# Substitutions in a minibinder against a DjlA N-terminal domain protein

The starting design was a 78-residue minibinder that laid two helices and their connecting loop against a largely helical site. Its target was a co-chaperone DjlA N-terminal domain-containing protein from Myxococcota.

Target: MSGYDTEALTEGQLGALIEIMFLAAFADGEFSAQEQDNFREVVSRLGDSRLTSDVLSGLMLRAAVQLEREGRSARLAAARTELQDLDARRIALALAADVAGADGIESREREQLKETARALEISDAELARLVGQA

Starting design: MKKEKERRRAKKKRRAKSFKKLIEFVKDFGEENGHGNPRSIEEIIKLLTELEKILSKDDPKDFKEVIKILIKIIRKKR

Computed backbone of the complex, before any changes:
Amino acid sequence: MSGYDTEALTEGQLGALIEIMFLAAFADGEFSAQEQDNFREVVSRLGDSRLTSDVLSGLMLRAAVQLEREGRSARLAAARTELQDLDARRIALALAADVAGADGIESREREQLKETARALEISDAELARLVGQA
Amino acid sequence: MKKEKERRRAKKKRRAKSFKKLIEFVKDFGEENGHGNPRSIEEIIKLLTELEKILSKDDPKDFKEVIKILIKIIRKKR
């Protein structure tokens, strides 16, 4: 997955994208080496000059603190509020799928991705197309 | 009830392990790419301190060592 253009997004929207990616990678006990590699690859392919290592580190750490304080459902709702544009929400979901390594097969990652799609108001059918060839 | 408490305890331990992996990921990311902005560095240190506080109940010794190392690396950038 490459070629997503995020330069048109506000800083708030970009932060929401990173948080959605973080939540996808940070499933219960599951920030695996593969998800870490996927996260690096996705960020690299975005190529957004605003995503320096310090900014990204801050965004991820803030997302972790807020996840612990507020819970996954509340953070997904907050991200939805930042992502008013449907195309931005589609990008966020696609990036989350890439980070999670959800190739349409199993189980916990797929269920959390469905939760994300519902929070972003994207249909199950569209999610299936994003994670698979569908 | 008793199984519910055991599940919550196991979930907390798993979550702490994941946050430790996150901290190490952030450390490696900073070492690879460097840190430049003093305000961003201060924010990162603040957030690491908050995470340490939140998670210290589950694995405080190991977690504190990772945080201390990362703060030291980040401050060297300056």

The binder's first helix set Phe19, Leu22, Phe25 and Val26 against a hydrophobic surface that included target Phe26, Phe31, Met60 and Leu61. Its loop passed target Ser53 and Asp54, and its second helix ran along target Leu61 and Val65, with salt bridges at the edge. All structures and binding outcomes described here were computed, not measured. Each variant was compared with the parent sequence, meaning the best design up to that point.

## Arg14Lys

Binder Arg14, in the first helix, lay against target Asp28 and Gly29, near the like-charged Arg108. With lysine, the variant performed about as well as the parent sequence in silico and was not kept. Lys14 hydrogen-bonded to the backbone of target Asp28 and touched Glu30, suggesting that either basic residue suited this acidic loop.

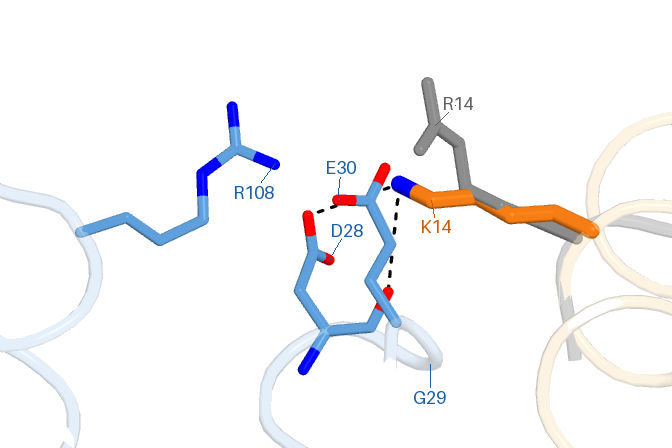
Arg14Lys beside target Asp28, Gly29, Glu30 and Arg108, with the old side chain gray, the new one orange and target residues blue. These views use one predicted model apiece and draw its polar contacts as dashes; the text counts only contacts that most of the models share.

## Gly36Ile

In the binder's loop, Gly36 made a backbone hydrogen bond to target Asp54. Isoleucine was expected to leave affinity essentially unchanged, so glycine stayed. Ile36 rested against Asp54 instead, while binder Ser40 gained a hydrogen bond to it, apparently an even trade.

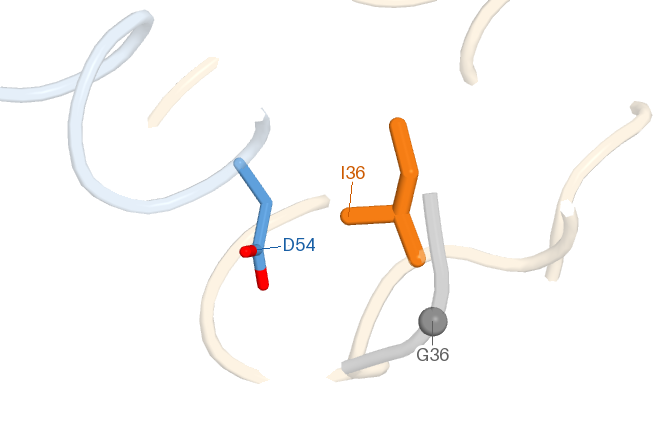
Gly36Ile with target Asp54.

## Arg14Phe

Phenylalanine next replaced binder Arg14, beside target Asp28 and Gly29. This variant underperformed in silico and was dropped. The ring touched both residues and target Glu30, but an acidic loop probably favored the positive charge that arginine and lysine shared.

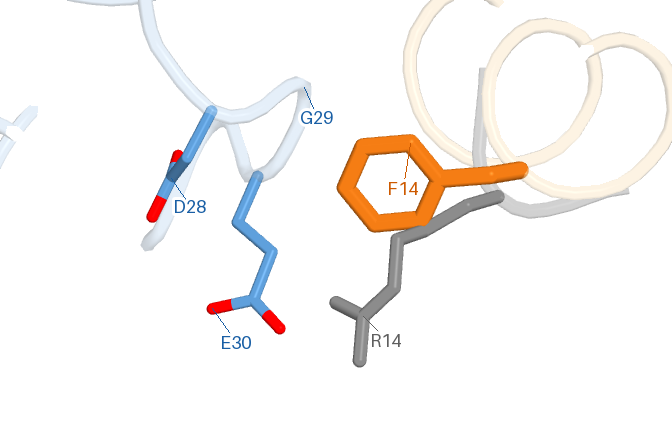
Arg14Phe with target Asp28, Gly29 and Glu30.

## Gly30Ile

Binder Gly30, late in the first helix, had no consistent contact with the target. Isoleucine was expected to enhance affinity, and this variant became the parent sequence. Ile30 reached target Ser57, although binder Leu22 lost contact with target Met60. Filling empty space may have helped, as may removing a flexible glycine from a helix.

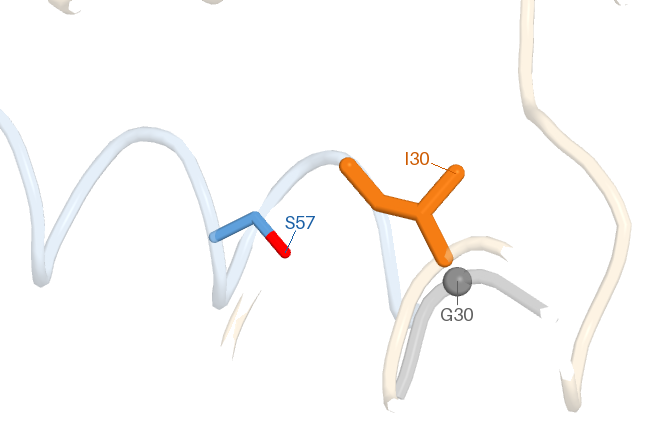
Gly30Ile with target Ser57.

## Phe25Leu

Binder Phe25 sat among target Phe31, Gln36, Phe39, Arg40 and Met60. The leucine variant underperformed by a wide margin in silico and was discarded. It could not be placed reliably on the target, perhaps because leucine lacked the reach and flat face needed in this partly aromatic pocket.

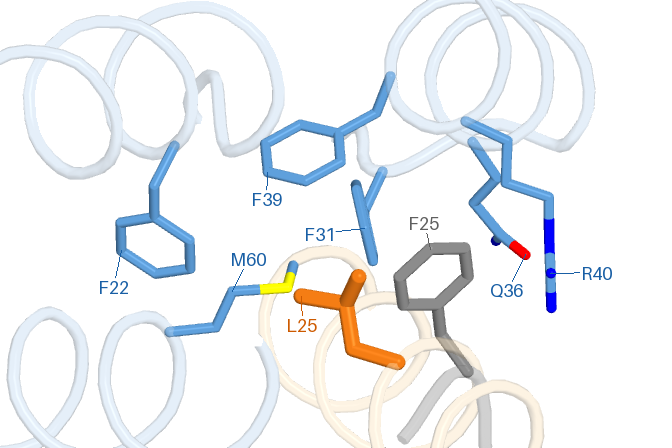
Phe25Leu laid onto the earlier design's pose, with target Phe22, Phe31, Gln36, Phe39, Arg40 and Met60.

## Phe25Asp

Aspartate then replaced the same binder ring, between target Phe31 and Met60. Predicted affinity fell sharply, and Phe25 stayed. Again no dependable complex emerged. Burying a charge is costly, but given the leucine result, losing the ring may have been enough.

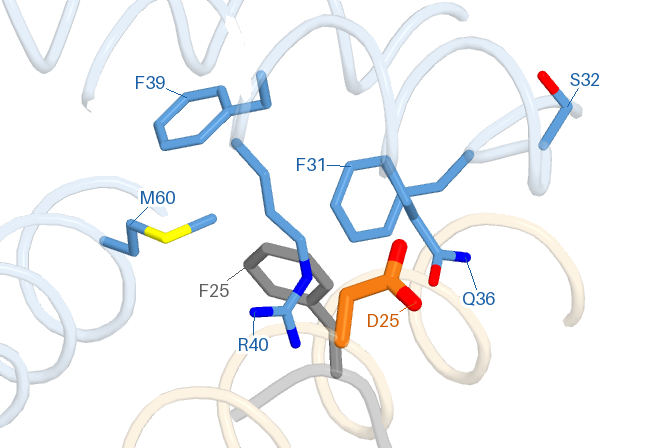
Phe25Asp laid onto the earlier design's pose, with target Phe31, Ser32, Gln36, Phe39, Arg40 and Met60.

## Val26Tyr

Binder Val26, in the first helix, rested on target Leu61. Tyrosine was expected to reduce affinity greatly and was rejected. The binding arrangement became uncertain, plausibly because a space that fitted valine could not hold a large ring.

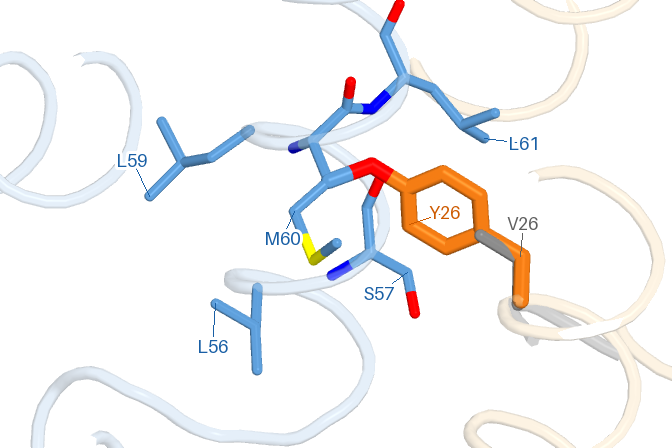
Val26Tyr with target Leu56, Ser57, Leu59, Met60 and Leu61.

## Gly36Tyr

By now, binder Gly36 only grazed target Asp54. The tyrosine variant outperformed the parent sequence in silico and replaced it. Tyr36 lay across target Ser53 and Asp54, while binder Ile30 slipped away from target Ser57. A broad ring with a polar tip may have suited this polar surface better than isoleucine, although that was tested in an earlier background.

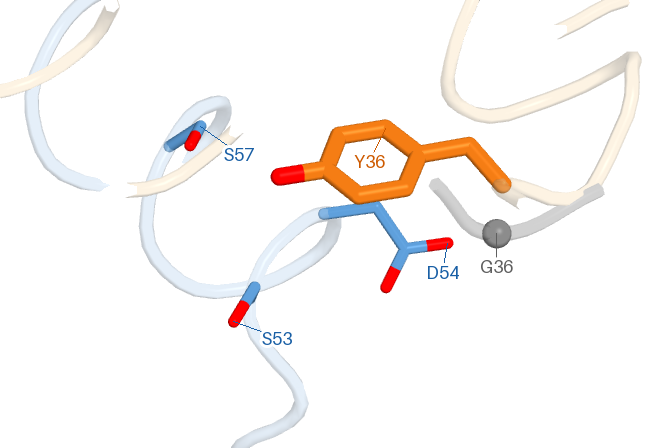
Gly36Tyr with target Ser53, Asp54 and Ser57.

## Lys21Ala

Binder Lys21, in the first helix, formed a salt bridge with target Glu30 and leaned on Phe31. Alanine made little difference to predicted affinity and was not adopted. Ala21 kept the Phe31 contact, so the lost bridge probably contributed little, as is common for ion pairs exposed to water.

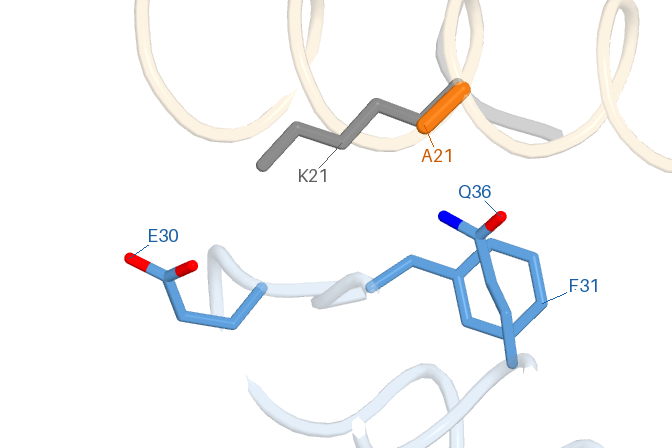
Lys21Ala with target Glu30, Phe31 and Gln36.

## Ile30Leu

Binder Ile30 now made only marginal contact with target Ser57. Leucine matched it in silico, and isoleucine remained. Leu30 touched target Ser53, Asp54 and Ser57 without benefit, suggesting that replacing glycine mattered more than the exact contacts.

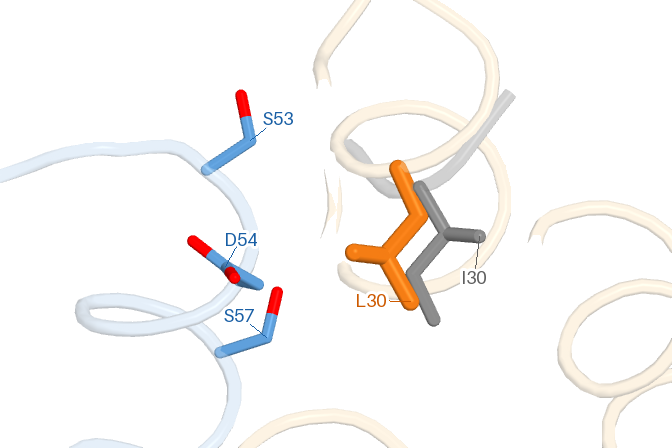
Ile30Leu with target Ser53, Asp54 and Ser57.

## Leu48Gly

In the second helix, binder Leu48 met target Leu61. Glycine was expected to reduce affinity severely, so leucine was retained. The variant found no convincing placement, probably because it both removed a hydrophobic contact and loosened the helix.

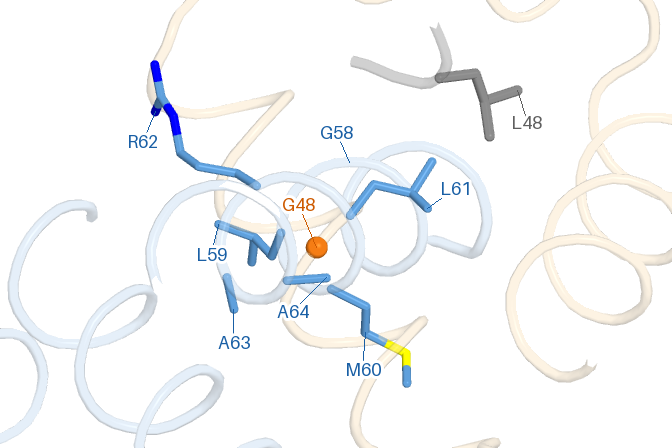
Leu48Gly laid onto the earlier design's pose, with target Gly58 through Ala64.

## Ser40Ala

Binder Ser40, early in the second helix, hydrogen-bonded to target Asp54. With alanine, predicted affinity held steady, and the parent sequence stood. Ala40 still touched Asp54, and binder Leu55 gained contact with target Glu68. The hydrogen bond appeared dispensable.

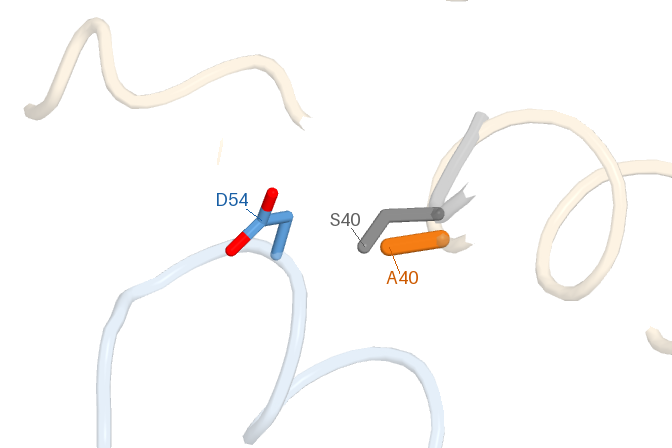
Ser40Ala with target Asp54.

## Phe19Leu

Binder Phe19 lay against target Phe26 and Glu68. The leucine variant neither outperformed nor underperformed in silico and was set aside. Leu19 preserved both contacts, so hydrophobic bulk seemed sufficient here, unlike at binder position 25.

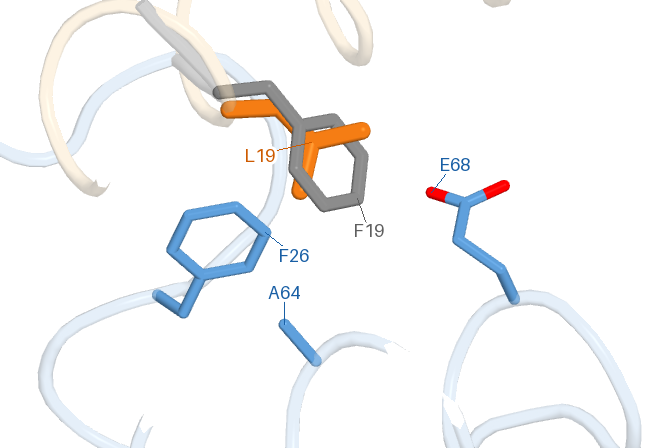
Phe19Leu with target Phe26, Ala64 and Glu68.

## Ser40Asn

Asparagine was next tried in place of binder Ser40, a hydrogen-bond partner of target Asp54. No appreciable change in affinity was expected, and serine stayed. Asn40 kept the bond, consistent with a position that accepted various small side chains.

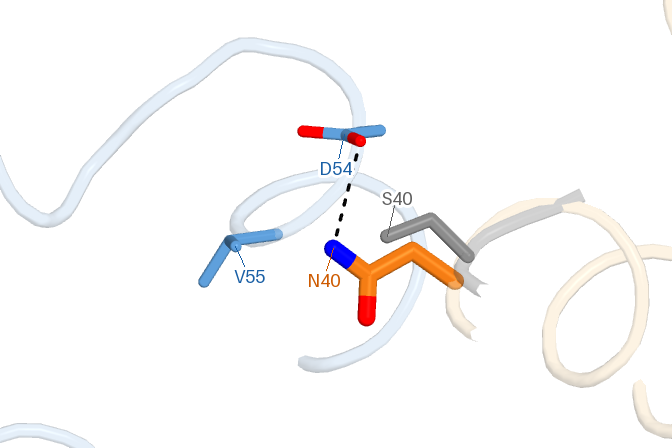
Ser40Asn with target Asp54 and Val55.

## Asn33Ser

In the loop, binder Asn33 touched and hydrogen-bonded to target Ser53. Serine was expected to enhance affinity and entered the parent sequence. Yet Ser33 scarcely reached Ser53, so the contacts did not explain the gain.

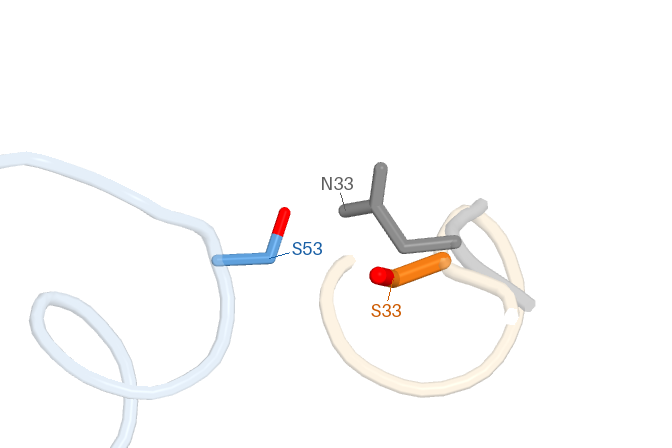
Asn33Ser with target Ser53.

## Leu47Tyr

Binder Leu47, in the second helix, covered target Gly58, Leu61 and Arg62. In silico, tyrosine came out level with leucine and was not carried forward. Tyr47 exchanged Gly58 for target Val65. Elsewhere, a salt bridge formed between binder Arg39 and target Glu11, while that between binder Glu43 and target Arg62 broke; gains and losses may have cancelled.

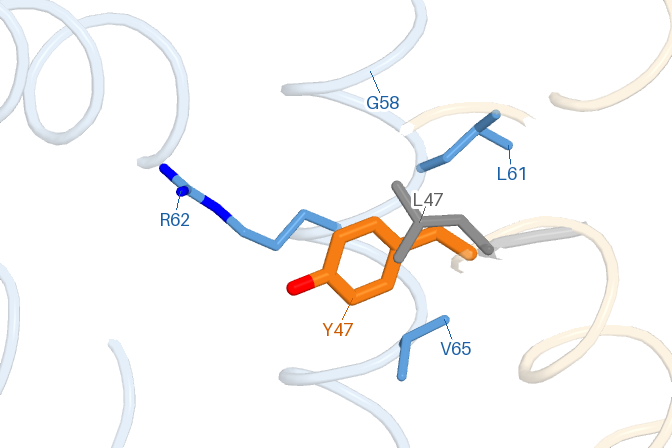
Leu47Tyr with target Gly58, Leu61, Arg62 and Val65.

## Leu51Trp

One helical turn further on, binder Leu51 touched target Val65. The tryptophan variant underperformed heavily in silico and was discarded. Trp51 contacted target Ala64 as well as Val65, so contacts alone did not account for the loss; the ring may have been too bulky to sit comfortably between the helices.

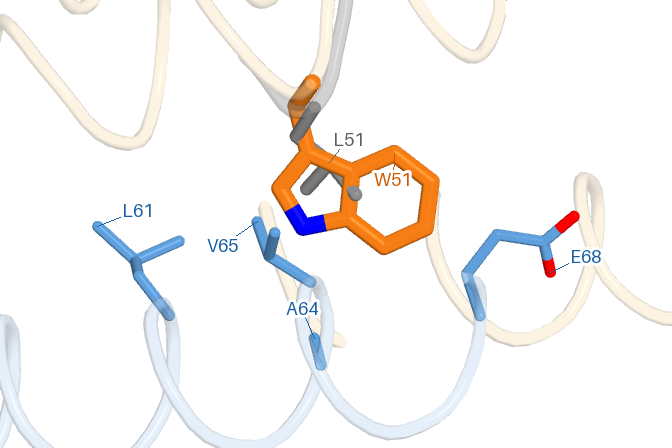
Leu51Trp with target Leu61, Ala64, Val65 and Glu68.

## Asn37Lys

Binder Asn37, in the loop, only brushed target Asp54. Lysine was expected to reduce affinity drastically and was not kept. Despite offering a complementary charge, the variant could not be positioned with confidence. Asparagine often caps the start of a helix, so Asn37 may have been shaping the binder itself.

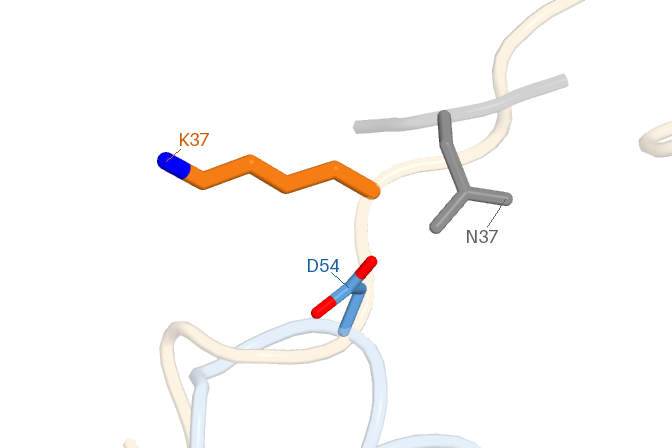
Asn37Lys laid onto the earlier design's pose, with target Asp54.

## The final design

The best design carried Gly30Ile, Asn33Ser and Gly36Tyr. It far outperformed the starting design in silico, and its interface was predicted with confidence.

Final design: MKKEKERRRAKKKRRAKSFKKLIEFVKDFIEESGHYNPRSIEEIIKLLTELEKILSKDDPKDFKEVIKILIKIIRKKR

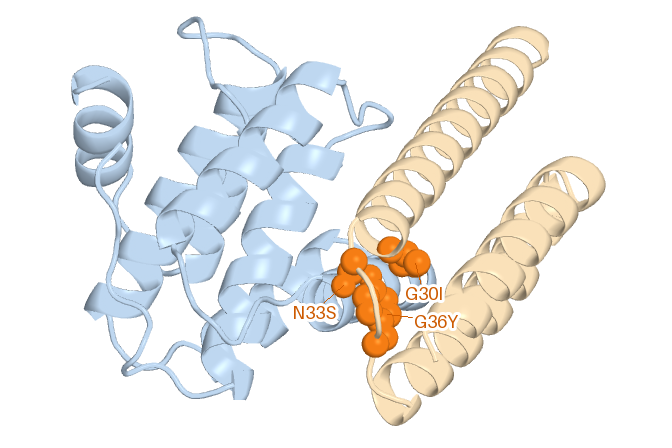
The final complex, with the target pale blue, the binder pale orange and the side chains that differ from the start as orange spheres.

## What the target wanted from a binder

The predictions favored a closely fitted hydrophobic core: an aromatic ring at binder position 25, facing target Phe31, Phe39 and Met60, and moderate aliphatic side chains at binder positions 26, 48 and 51, facing target Leu61 and Val65. Binder Leu22 and Phe29 also lined the interface but were not varied. Binder positions 19 and 47 accepted either leucine or an aromatic residue.

Near target Ser53, Asp54 and Ser57, the predictions favored isoleucine or leucine at binder position 30, serine at 33, tyrosine at 36 and the original asparagine at 37. A basic residue suited binder position 14, whereas the polar bonds from binder positions 21 and 40 appeared optional. The changes to avoid were shrinking binder Phe25 or Leu48, forcing large rings into positions 26 or 51, and placing phenylalanine at 14 or lysine at 37.